# Minibinder variants against signal peptidase I

The target is signal peptidase I from Actinomycetes, possibly a single domain of it.

Target sequence: MSGNIYVGNAGKDAPLDSGWLLGHFKAADDPRHTDAVEVKWGIHPQGDERLEWVRGDERTALLVLVSGRFRMEFPERSVLLEKQGDYVVWGPGVDHSWFAEEESVLVTVRWPSVSGYAVARE

Starting binder: SRREEAFEFLLNTEDPNFFAQLARQLAQLGKEWAEKFAPVLQRAADENRPLSEAEKAYLQELLDSLTPEEKEEFFIVLLDVYGRKFDGI

Predicted structure:
Amino acid sequence: MSGNIYVGNAGKDAPLDSGWLLGHFKAADDPRHTDAVEVKWGIHPQGDERLEWVRGDERTALLVLVSGRFRMEFPERSVLLEKQGDYVVWGPGVDHSWFAEEESVLVTVRWPSVSGYAVARE
Amino acid sequence: SRREEAFEFLLNTEDPNFFAQLARQLAQLGKEWAEKFAPVLQRAADENRPLSEAEKAYLQELLDSLTPEEKEEFFIVLLDVYGRKFDGI
């Protein structure tokens, strides 16, 4: 075997794991299995918003706009992603919310990818 | 509670991808008790249907039979799958 390569399409693959393309939750022998990062392909209809802010998330995240117009809200500023390739990075503990001004497609990368994160947040 | 919320979602969802994700992650634990959950979930996923009433009752019986440690492991996995569906940006 010349390598452990997976070739796919995010639109076809992402729904199988709720938008997520890489992370600890992939099968152990899947090239997409990793505990280093998790990656999401997110499709947000126009007007999609997070009414309750995400609080206390201890992961670092990168959010990249593929298409659309998408606003991130942070306690100290608002960030509008409005052209392909616009991105924002936030670190552990940074509370946030969002609003899709237009139908938007995003790539999220966050780390680490750990089992039990949801239980620890109870 | 969040655990009760996630388990109620499991019993009532029609999402075959949720079943398949949960079945896969439970099977990956390599535990005898988890092996009992995974086939019924995978069957529902493969047949693209919600759980039958008999299947719901069976999952409840399996959950009720777990030790406290086993229940913790089950809910770690369930809440991971549930959170990926509902909590991420």

Every structure and binding effect described here was computed, and none was measured.

## 1. Ile76→Asp

Ile76→Asp left predicted binding essentially unchanged, and the starting design remained the incumbent. In the binder's fifth helix, Ile76 had packed against target Val119, whereas aspartate only grazed target Gly116. Binder Leu79 also lost Val119, Gln21 stopped packing on target Leu16, and Arg3 lost its salt bridge to target Glu122. A carboxylate is a poor partner for valine, so the contacts do not explain this tolerance.

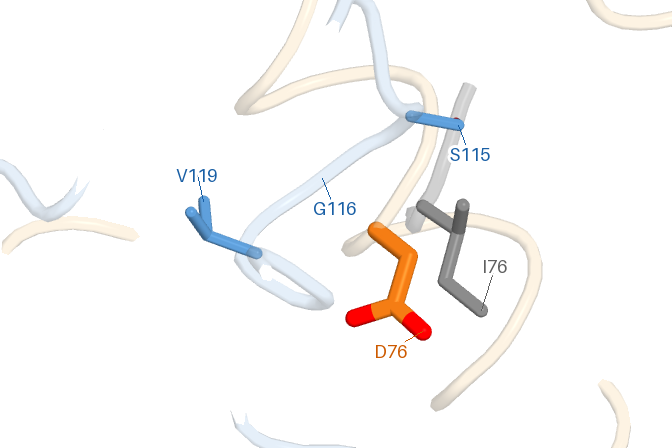
Ile76→Asp near target Ser115, Gly116 and Val119, with the old side chain gray, the new one orange and target residues blue. The close-ups each come from a single predicted structure, whose polar contacts are dashed; only those that persist from model to model count as bonds in the text.

## 2. Arg3→His

With Arg3→His, predicted affinity stayed about level, and the incumbent was kept. Arginine in the binder's first helix had formed a salt bridge with target Glu122. The shorter, mostly neutral histidine made no lasting target contact, suggesting that the starting design could spare this ion pair.

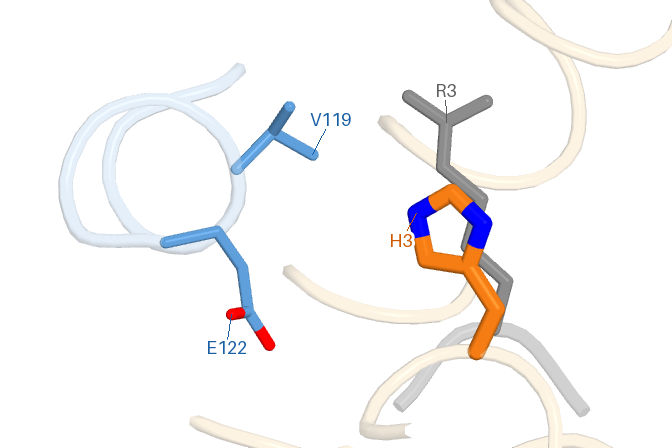
Arg3→His with target Val119 and Glu122.

## 3. Phe86→Tyr

Phe86→Tyr made no appreciable difference to predicted binding and was not adopted. Near the end of the binder's fifth helix, phenylalanine had only brushed target Arg50. Tyrosine hydrogen-bonded to that residue, but through its backbone, so the added hydroxyl had no evident role.

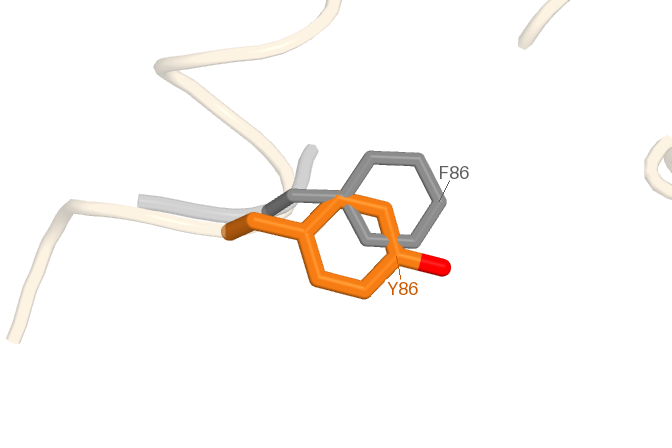
Phe86→Tyr, with no target residue near enough to be drawn.

## 4. Arg3→Phe/Gln21→Tyr

Predicted affinity fell with Arg3→Phe/Gln21→Tyr, and the incumbent stood. Binder position 3 traded its salt bridge to target Glu122 for packing on Val119. In the second helix, Gln21 had hydrogen-bonded to the backbone of target Leu16 and packed against Leu16 and Asp17. Tyrosine kept only the Asp17 contact.

Binder Arg24 shifted its hydrogen bond from the backbone of target Phe25 to that of Leu16, binder Gln25 took up the Phe25 backbone, and binder Arg84 paired with target Glu38. A bulky ring may have fitted poorly where the slender amide had been, but neither substitution was isolated.

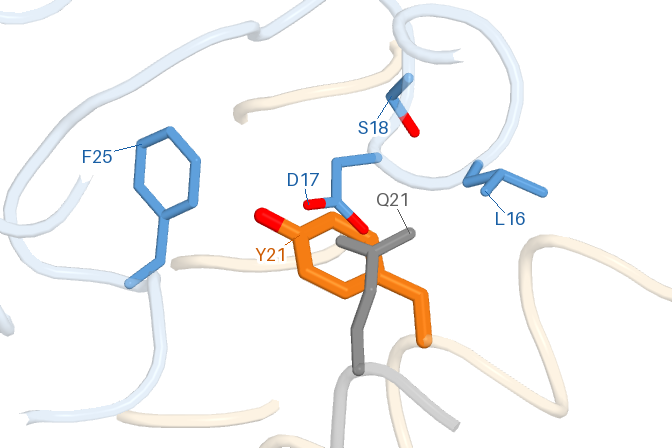
Gln21→Tyr with target Leu16, Asp17, Ser18 and Phe25.

## 5. Arg84→Asn/Gly88→Ala

Arg84→Asn/Gly88→Ala reduced predicted binding and was set aside. Arg84, in the binder's fifth helix, had lain against target Trp20 and Phe25 while its backbone hydrogen-bonded to Trp20. Asparagine retained the Trp20 interactions but no longer reached Phe25. In the binder's terminal loop, Ala88 preserved glycine's backbone bond to target Lys40 and added packing on Trp20. Binder Gln21 also stopped packing on target Leu16. The shorter side chain at 84 was a plausible cause, although the pair could not be separated.

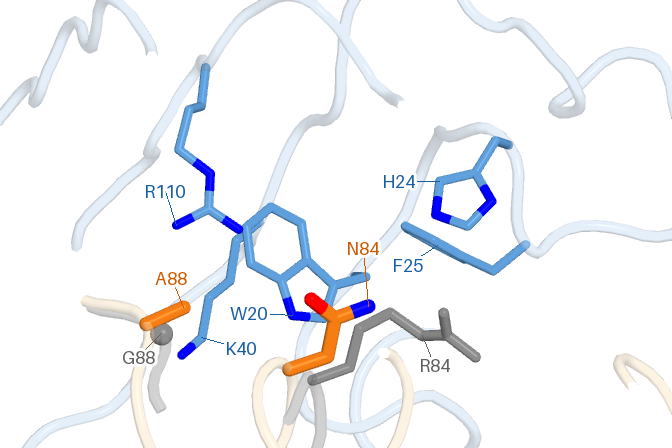
Arg84→Asn/Gly88→Ala with target Trp20, His24, Phe25, Lys40 and Arg110.

## 6. Lys85→Asp/Ile89→Val

For Lys85→Asp/Ile89→Val, predicted affinity fell, so neither substitution was kept. Ile89, the binder's last residue, had nestled among target Leu63, Phe70, Trp90 and Trp98, with a backbone hydrogen bond to Thr108. Valine kept these partners and added target Met72 and a backbone bond to Lys40. Binder Asp85 hydrogen-bonded to target Ser18, which lysine had only skimmed, and binder Asp87 gained a salt bridge to target Arg121.

These gains do not explain the decline. Valine may have filled the hydrophobic pocket less completely, or the charge reversal at 85 may have been costly.

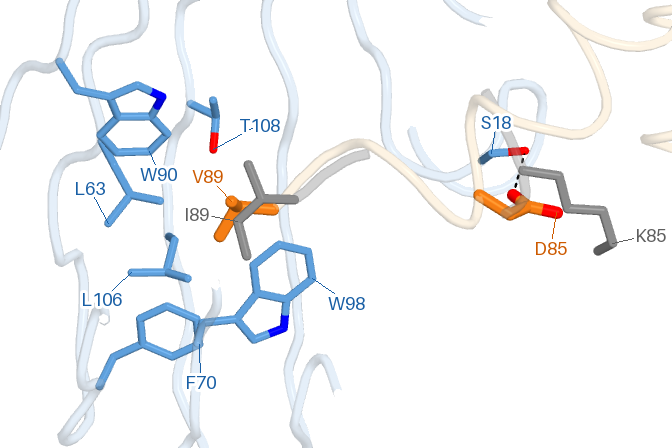
Lys85→Asp/Ile89→Val with target Ser18, Leu63, Phe70, Trp90, Trp98, Leu106 and Thr108.

## 7. Asp80→Ala

Asp80→Ala sharply reduced predicted binding and was rejected. The variant could not be placed reliably on the target. Asp80, in the binder's fifth helix, had made only light contact with target His24, Val114, Ser115 and Gly116, which understated its importance. A carboxylate can accept hydrogen bonds from a loop's exposed backbone amides, and alanine may have removed such an anchor.

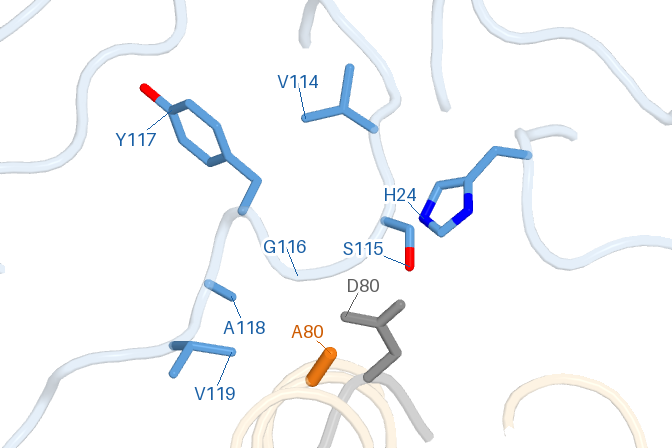
Asp80→Ala beside target His24 and the stretch from Val114 to Val119.

## 8. Glu72→Trp/Arg84→Glu

Predicted affinity fell steeply with Glu72→Trp/Arg84→Glu, leaving the incumbent in place. No dependable binding arrangement emerged, so the new contacts were unknown. Glu72, early in the binder's fifth helix, had scarcely met target Val119, while Arg84 had covered target Trp20 and Phe25. Glutamate is shorter than arginine and less suited to aromatic faces, but the bulky tryptophan could also have been responsible.

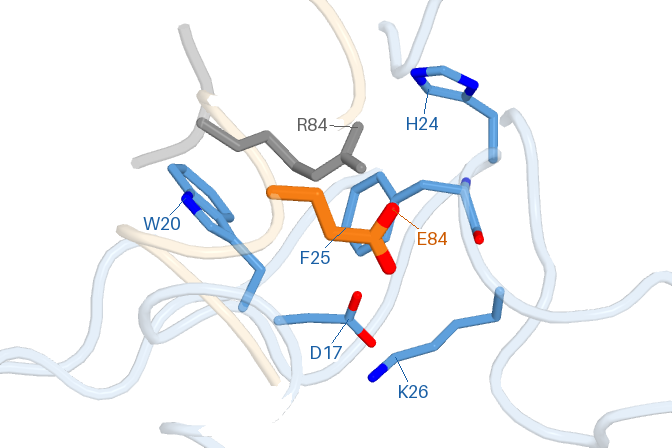
Arg84→Glu, with the variant overlaid on the earlier design's pose, near target Asp17, Trp20, His24, Phe25 and Lys26.

## 9. Arg84→Lys

Arg84→Lys reduced predicted binding and was not carried forward. Lysine preserved the backbone bond to target Trp20 and the packing on Trp20 and Phe25. It added a salt bridge to target Glu38, and binder Ile76 gained contact with target Gly116. However, the lysine's charge also lay near target Arg59 and Arg110. That repulsion, or the loss of arginine's flat guanidinium group beside the aromatic rings, may have outweighed the gains. Positive charge alone was evidently insufficient.

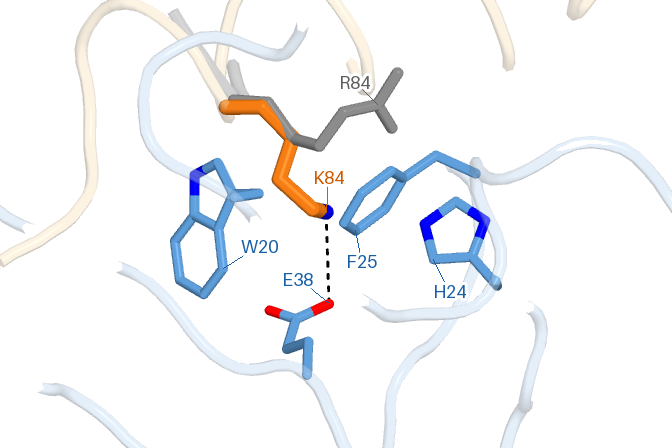
Arg84→Lys with target Trp20, His24, Phe25 and Glu38.

## 10. Gly88→Gln

Predicted binding was about the same after Gly88→Gln, and the incumbent stayed. Glutamine packed against target Arg50 and Trp98 but gave up glycine's backbone bond to Lys40. Binder Asp87 took over that bond, packed on target Trp20 and formed a salt bridge with Arg110. Meanwhile, binder Ile89 lost target Phe70 and Trp90, and Gln21 lost its packing on target Leu16. The binder's tail seemed to have rearranged, with gains and losses roughly balanced.

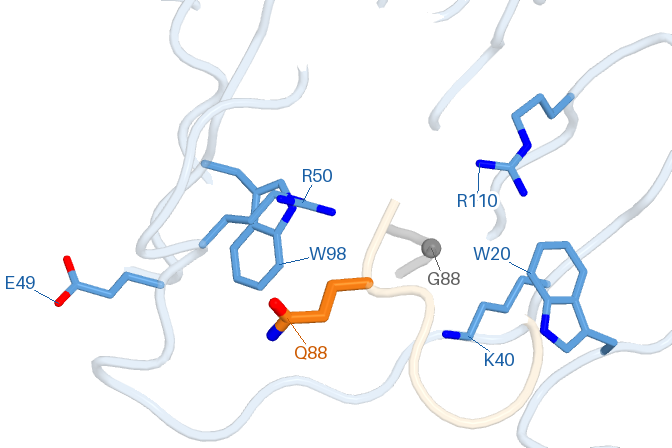
Gly88→Gln with target Trp20, Lys40, Glu49, Arg50, Trp98 and Arg110.

## 11. Gln25→Glu/Ile76→Val

Gln25→Glu/Ile76→Val improved predicted binding, and this variant became the incumbent. Both binder positions kept their partners: Glu25, in the second helix, packed on target Phe25, and Val76 on target Val119. The new interaction came from binder Asp80, which hydrogen-bonded to the backbone of target Tyr117. The smaller valine, one helical turn away, may have let Asp80 settle closer, but the gain could not be assigned to either substitution alone.

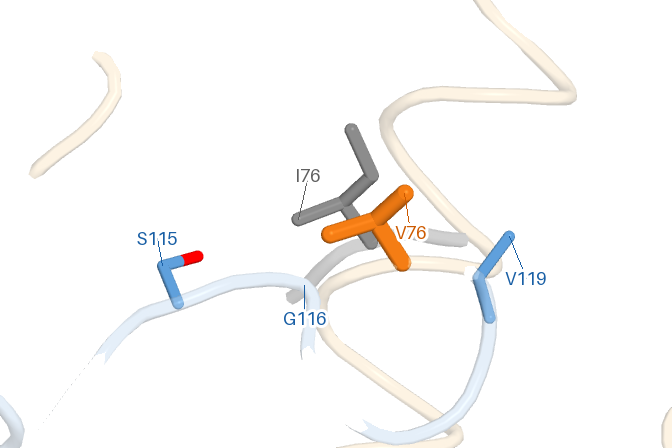
Ile76→Val with target Ser115, Gly116 and Val119.

## 12. Val81→Ala

Predicted affinity rose with Val81→Ala, which joined Glu25 and Val76 in the new incumbent. Neither valine nor alanine at this fifth-helix position held a persistent target contact. Elsewhere, binder Asn17, Gln28 and Asp80 gained packing on target Pro15, Ala27 and Gly116, respectively. Binder Gln21 lost its hydrogen bond to the target Leu16 backbone, Asp80 lost one to target Ser115, and Leu79 left target Val119.

The benefit was probably indirect. Alanine favors helices more than β-branched valine does, and its smaller size may have altered how the binder's helices sat together.

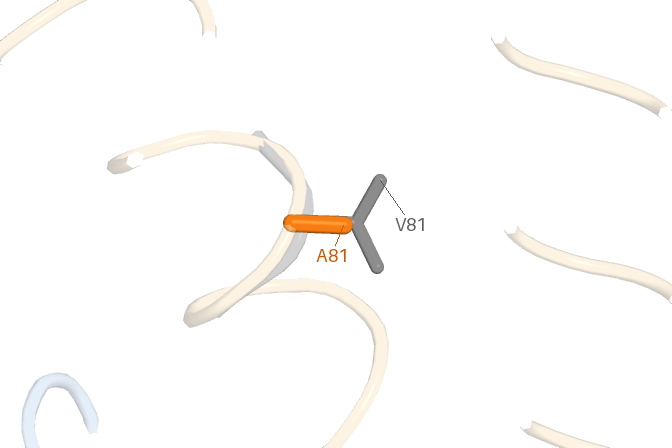
Val81→Ala, with no target residue within drawing range.

## 13. Glu72→Arg/Arg84→Tyr

Glu72→Arg/Arg84→Tyr greatly reduced predicted binding and was discarded. Binder Glu72 had sat near the like-charged target Glu122, so arginine might have relieved a repulsion, but the variant yielded no trustworthy complex. A rigid tyrosine may have failed to reproduce the fit of binder Arg84 against target Trp20 and Phe25. As in variant 8, both positions changed together, leaving the cause unresolved.

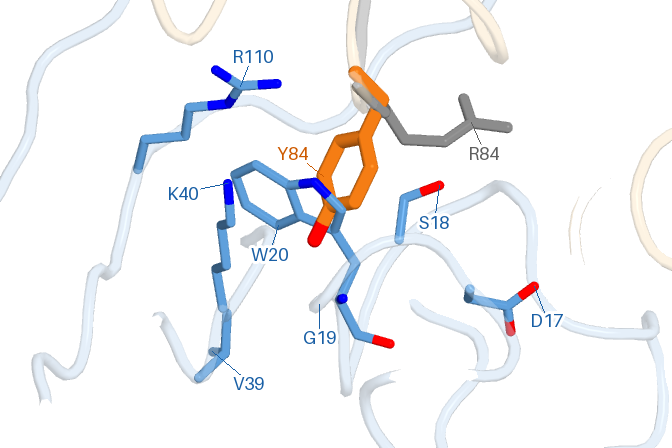
Arg84→Tyr, with the variant overlaid on the earlier design's pose, near target Asp17, Ser18, Trp20, Lys40 and Arg110.

## 14. Gly88→Ser

Gly88→Ser left predicted affinity about where it was, and the incumbent kept its glycine. Serine maintained the backbone bond to target Lys40, added a side-chain hydrogen bond to it and packed on target Trp20. Binder Gln21 regained its packing and hydrogen bond with target Leu16. These additions brought no clear benefit, perhaps because a polar contact must compete with water.

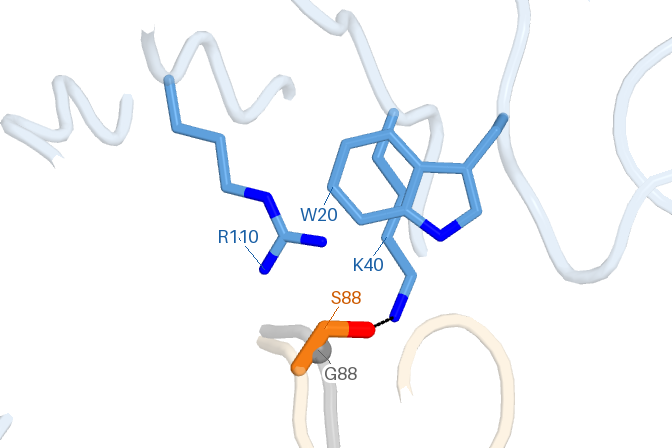
Gly88→Ser with target Trp20, Lys40 and Arg110.

## 15. Leu79→Val/Asp87→Val

Predicted binding was reduced by Leu79→Val/Asp87→Val, and the incumbent was retained. In the binder's fifth helix, Leu79 had packed on target Glu122, whereas valine met Ala118 and Val119. Binder position 87 exchanged a salt bridge with target Arg50 for nonpolar contact with Arg50 and Val54. Binder Arg2 gained packing on target Glu122, and Asn17 lost its packing on target Pro15. Either the missing ion pair or the additional β-branched residues in the helix could have contributed.

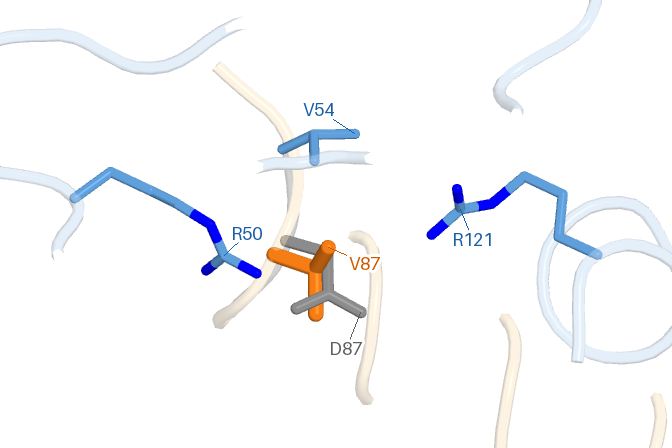
Asp87→Val with target Arg50, Val54 and Arg121.

## 16. Gln21→His

With Gln21→His, predicted affinity fell drastically, and the substitution was dropped. The variant had no reliable bound position. In the incumbent, Gln21 had merely packed against target Asp17, too modest a contact to explain the effect. Together with the tyrosine in variant 4, the result suggested that this site accommodated a flexible amide better than a ring.

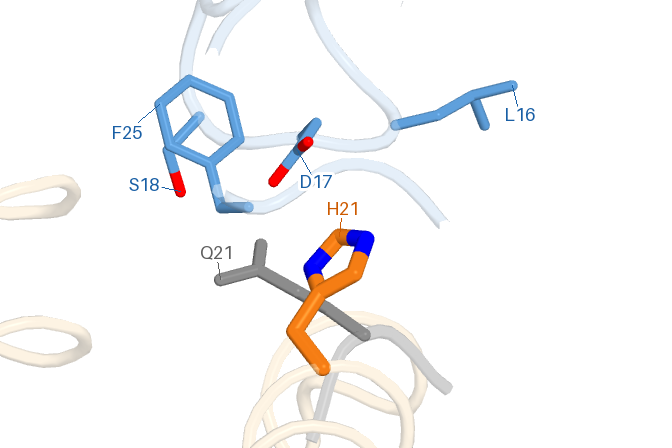
Gln21→His with target Leu16, Asp17, Ser18 and Phe25.

## 17. Leu79→Val

Leu79→Val alone reduced predicted binding, so leucine stayed. Valine again moved from target Glu122 to Ala118 and Val119. Binder Arg2 packed on Glu122 and Gln21 recovered its interactions with target Leu16, but binder Asn17 lost packing on target Pro15 and Asp80 lost its bond to the target Tyr117 backbone. Branching next to Asp80 may have disturbed that anchor or the helix itself. This substitution could account for the decline in variant 15, leaving the effect of Asp87→Val uncertain.

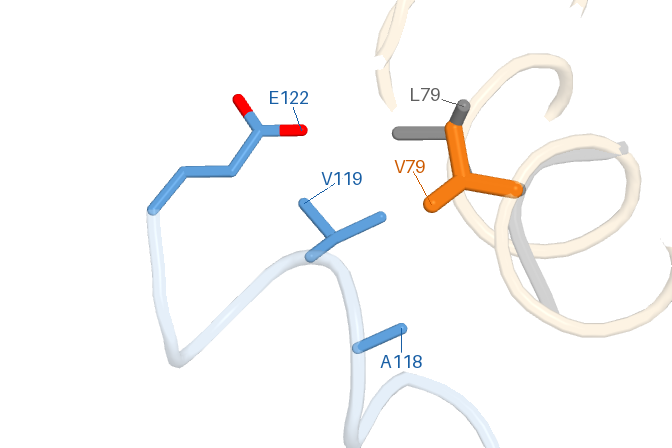
Leu79→Val with target Ala118, Val119 and Glu122.

## 18. Lys36→Glu

Predicted binding was effectively unchanged by Lys36→Glu, which was not retained. This position in the binder's third helix made no sustained target contact with either side chain, consistent with its indifference to a charge reversal.

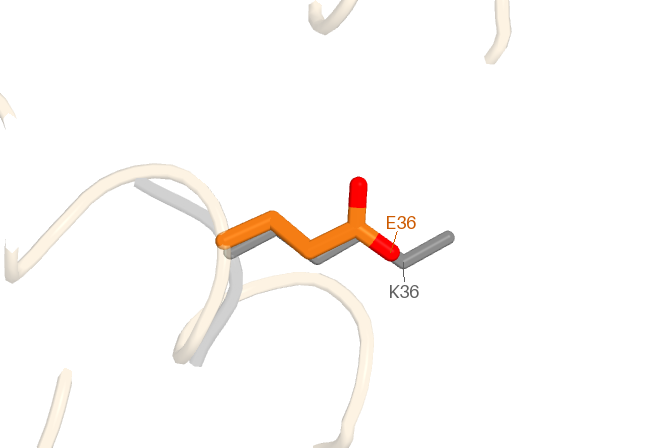
Lys36→Glu, with no target residue close enough to appear.

## 19. Arg3→Leu

Predicted affinity fell with Arg3→Leu, and the incumbent held. Binder Arg3 had both packed against target Glu122 and formed a salt bridge with it, while leucine made no stable contact. Binder Arg2 packed on Glu122 instead, Leu79 returned to target Val119, and Asp80 regained its bond to target Ser115. Since histidine had shed the salt bridge without penalty, the bridge may have mattered more in this later design, or an exposed hydrophobic residue may have suited the position poorly.

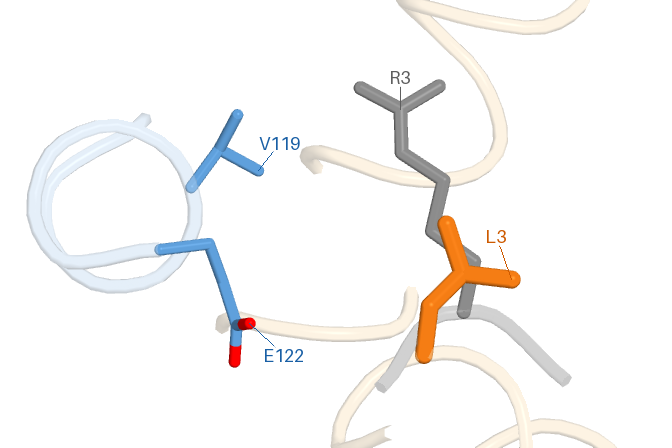
Arg3→Leu with target Val119 and Glu122.

## The final design

The best design came from variant 12 and carried Gln25→Glu/Ile76→Val/Val81→Ala. Its predicted binding was greatly improved over the start, and its interface was modelled with confidence.

Final binder: SRREEAFEFLLNTEDPNFFAQLARELAQLGKEWAEKFAPVLQRAADENRPLSEAEKAYLQELLDSLTPEEKEEFFVVLLDAYGRKFDGI

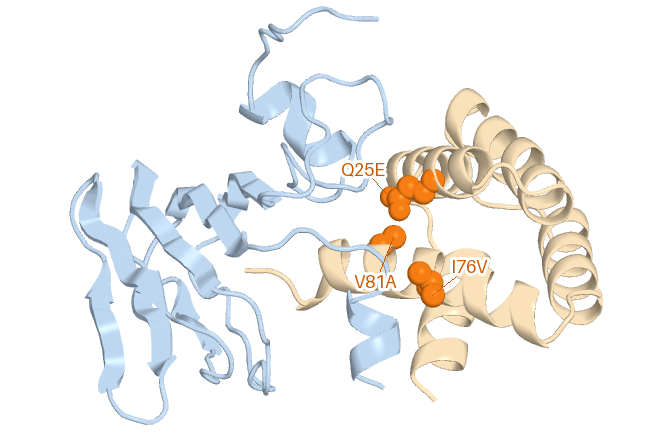
The whole final complex, with the target pale blue, the binder pale orange and the side chains that differ from the start as orange spheres.

## What the predictions favor at this target

The predictions favored an interface built on the binder's fifth helix and tail. Position 80 called for aspartate, which ended up hydrogen-bonding to the backbone of target Gly116, Tyr117 and Ala118. Position 84 called for arginine against target Trp20 and Phe25, where even lysine fell short. Leucine was preferred over valine at 79, and alanine over valine at 81.

In the tail, binder Ile89 occupied the hydrophobic pocket of target Leu63, Phe70, Trp90 and Trp98, and Asp87 paired with target Arg50. Both appeared worth keeping, although neither was changed alone. Position 88 accepted glycine, serine or glutamine.

The binder's second helix supplied another contact surface, with Asn17 against target Pro15 and Leu16, Gln21 and Arg24 against target Asp17, and Gln28 against target Ala27 and Ala28. Binder Glu25 on target Phe25 and Val76 on target Val119 were favored as a pair. At the edge, binder Arg3 suited target Glu122.

The predictions argued against removing the carboxylate at binder position 80, replacing Arg84, placing a ring at 21 or putting a hydrophobic residue at 3. Extra contacts alone were a poor guide to predicted affinity, and the one gain traced to a single substitution came from a residue with no steady hold on the target.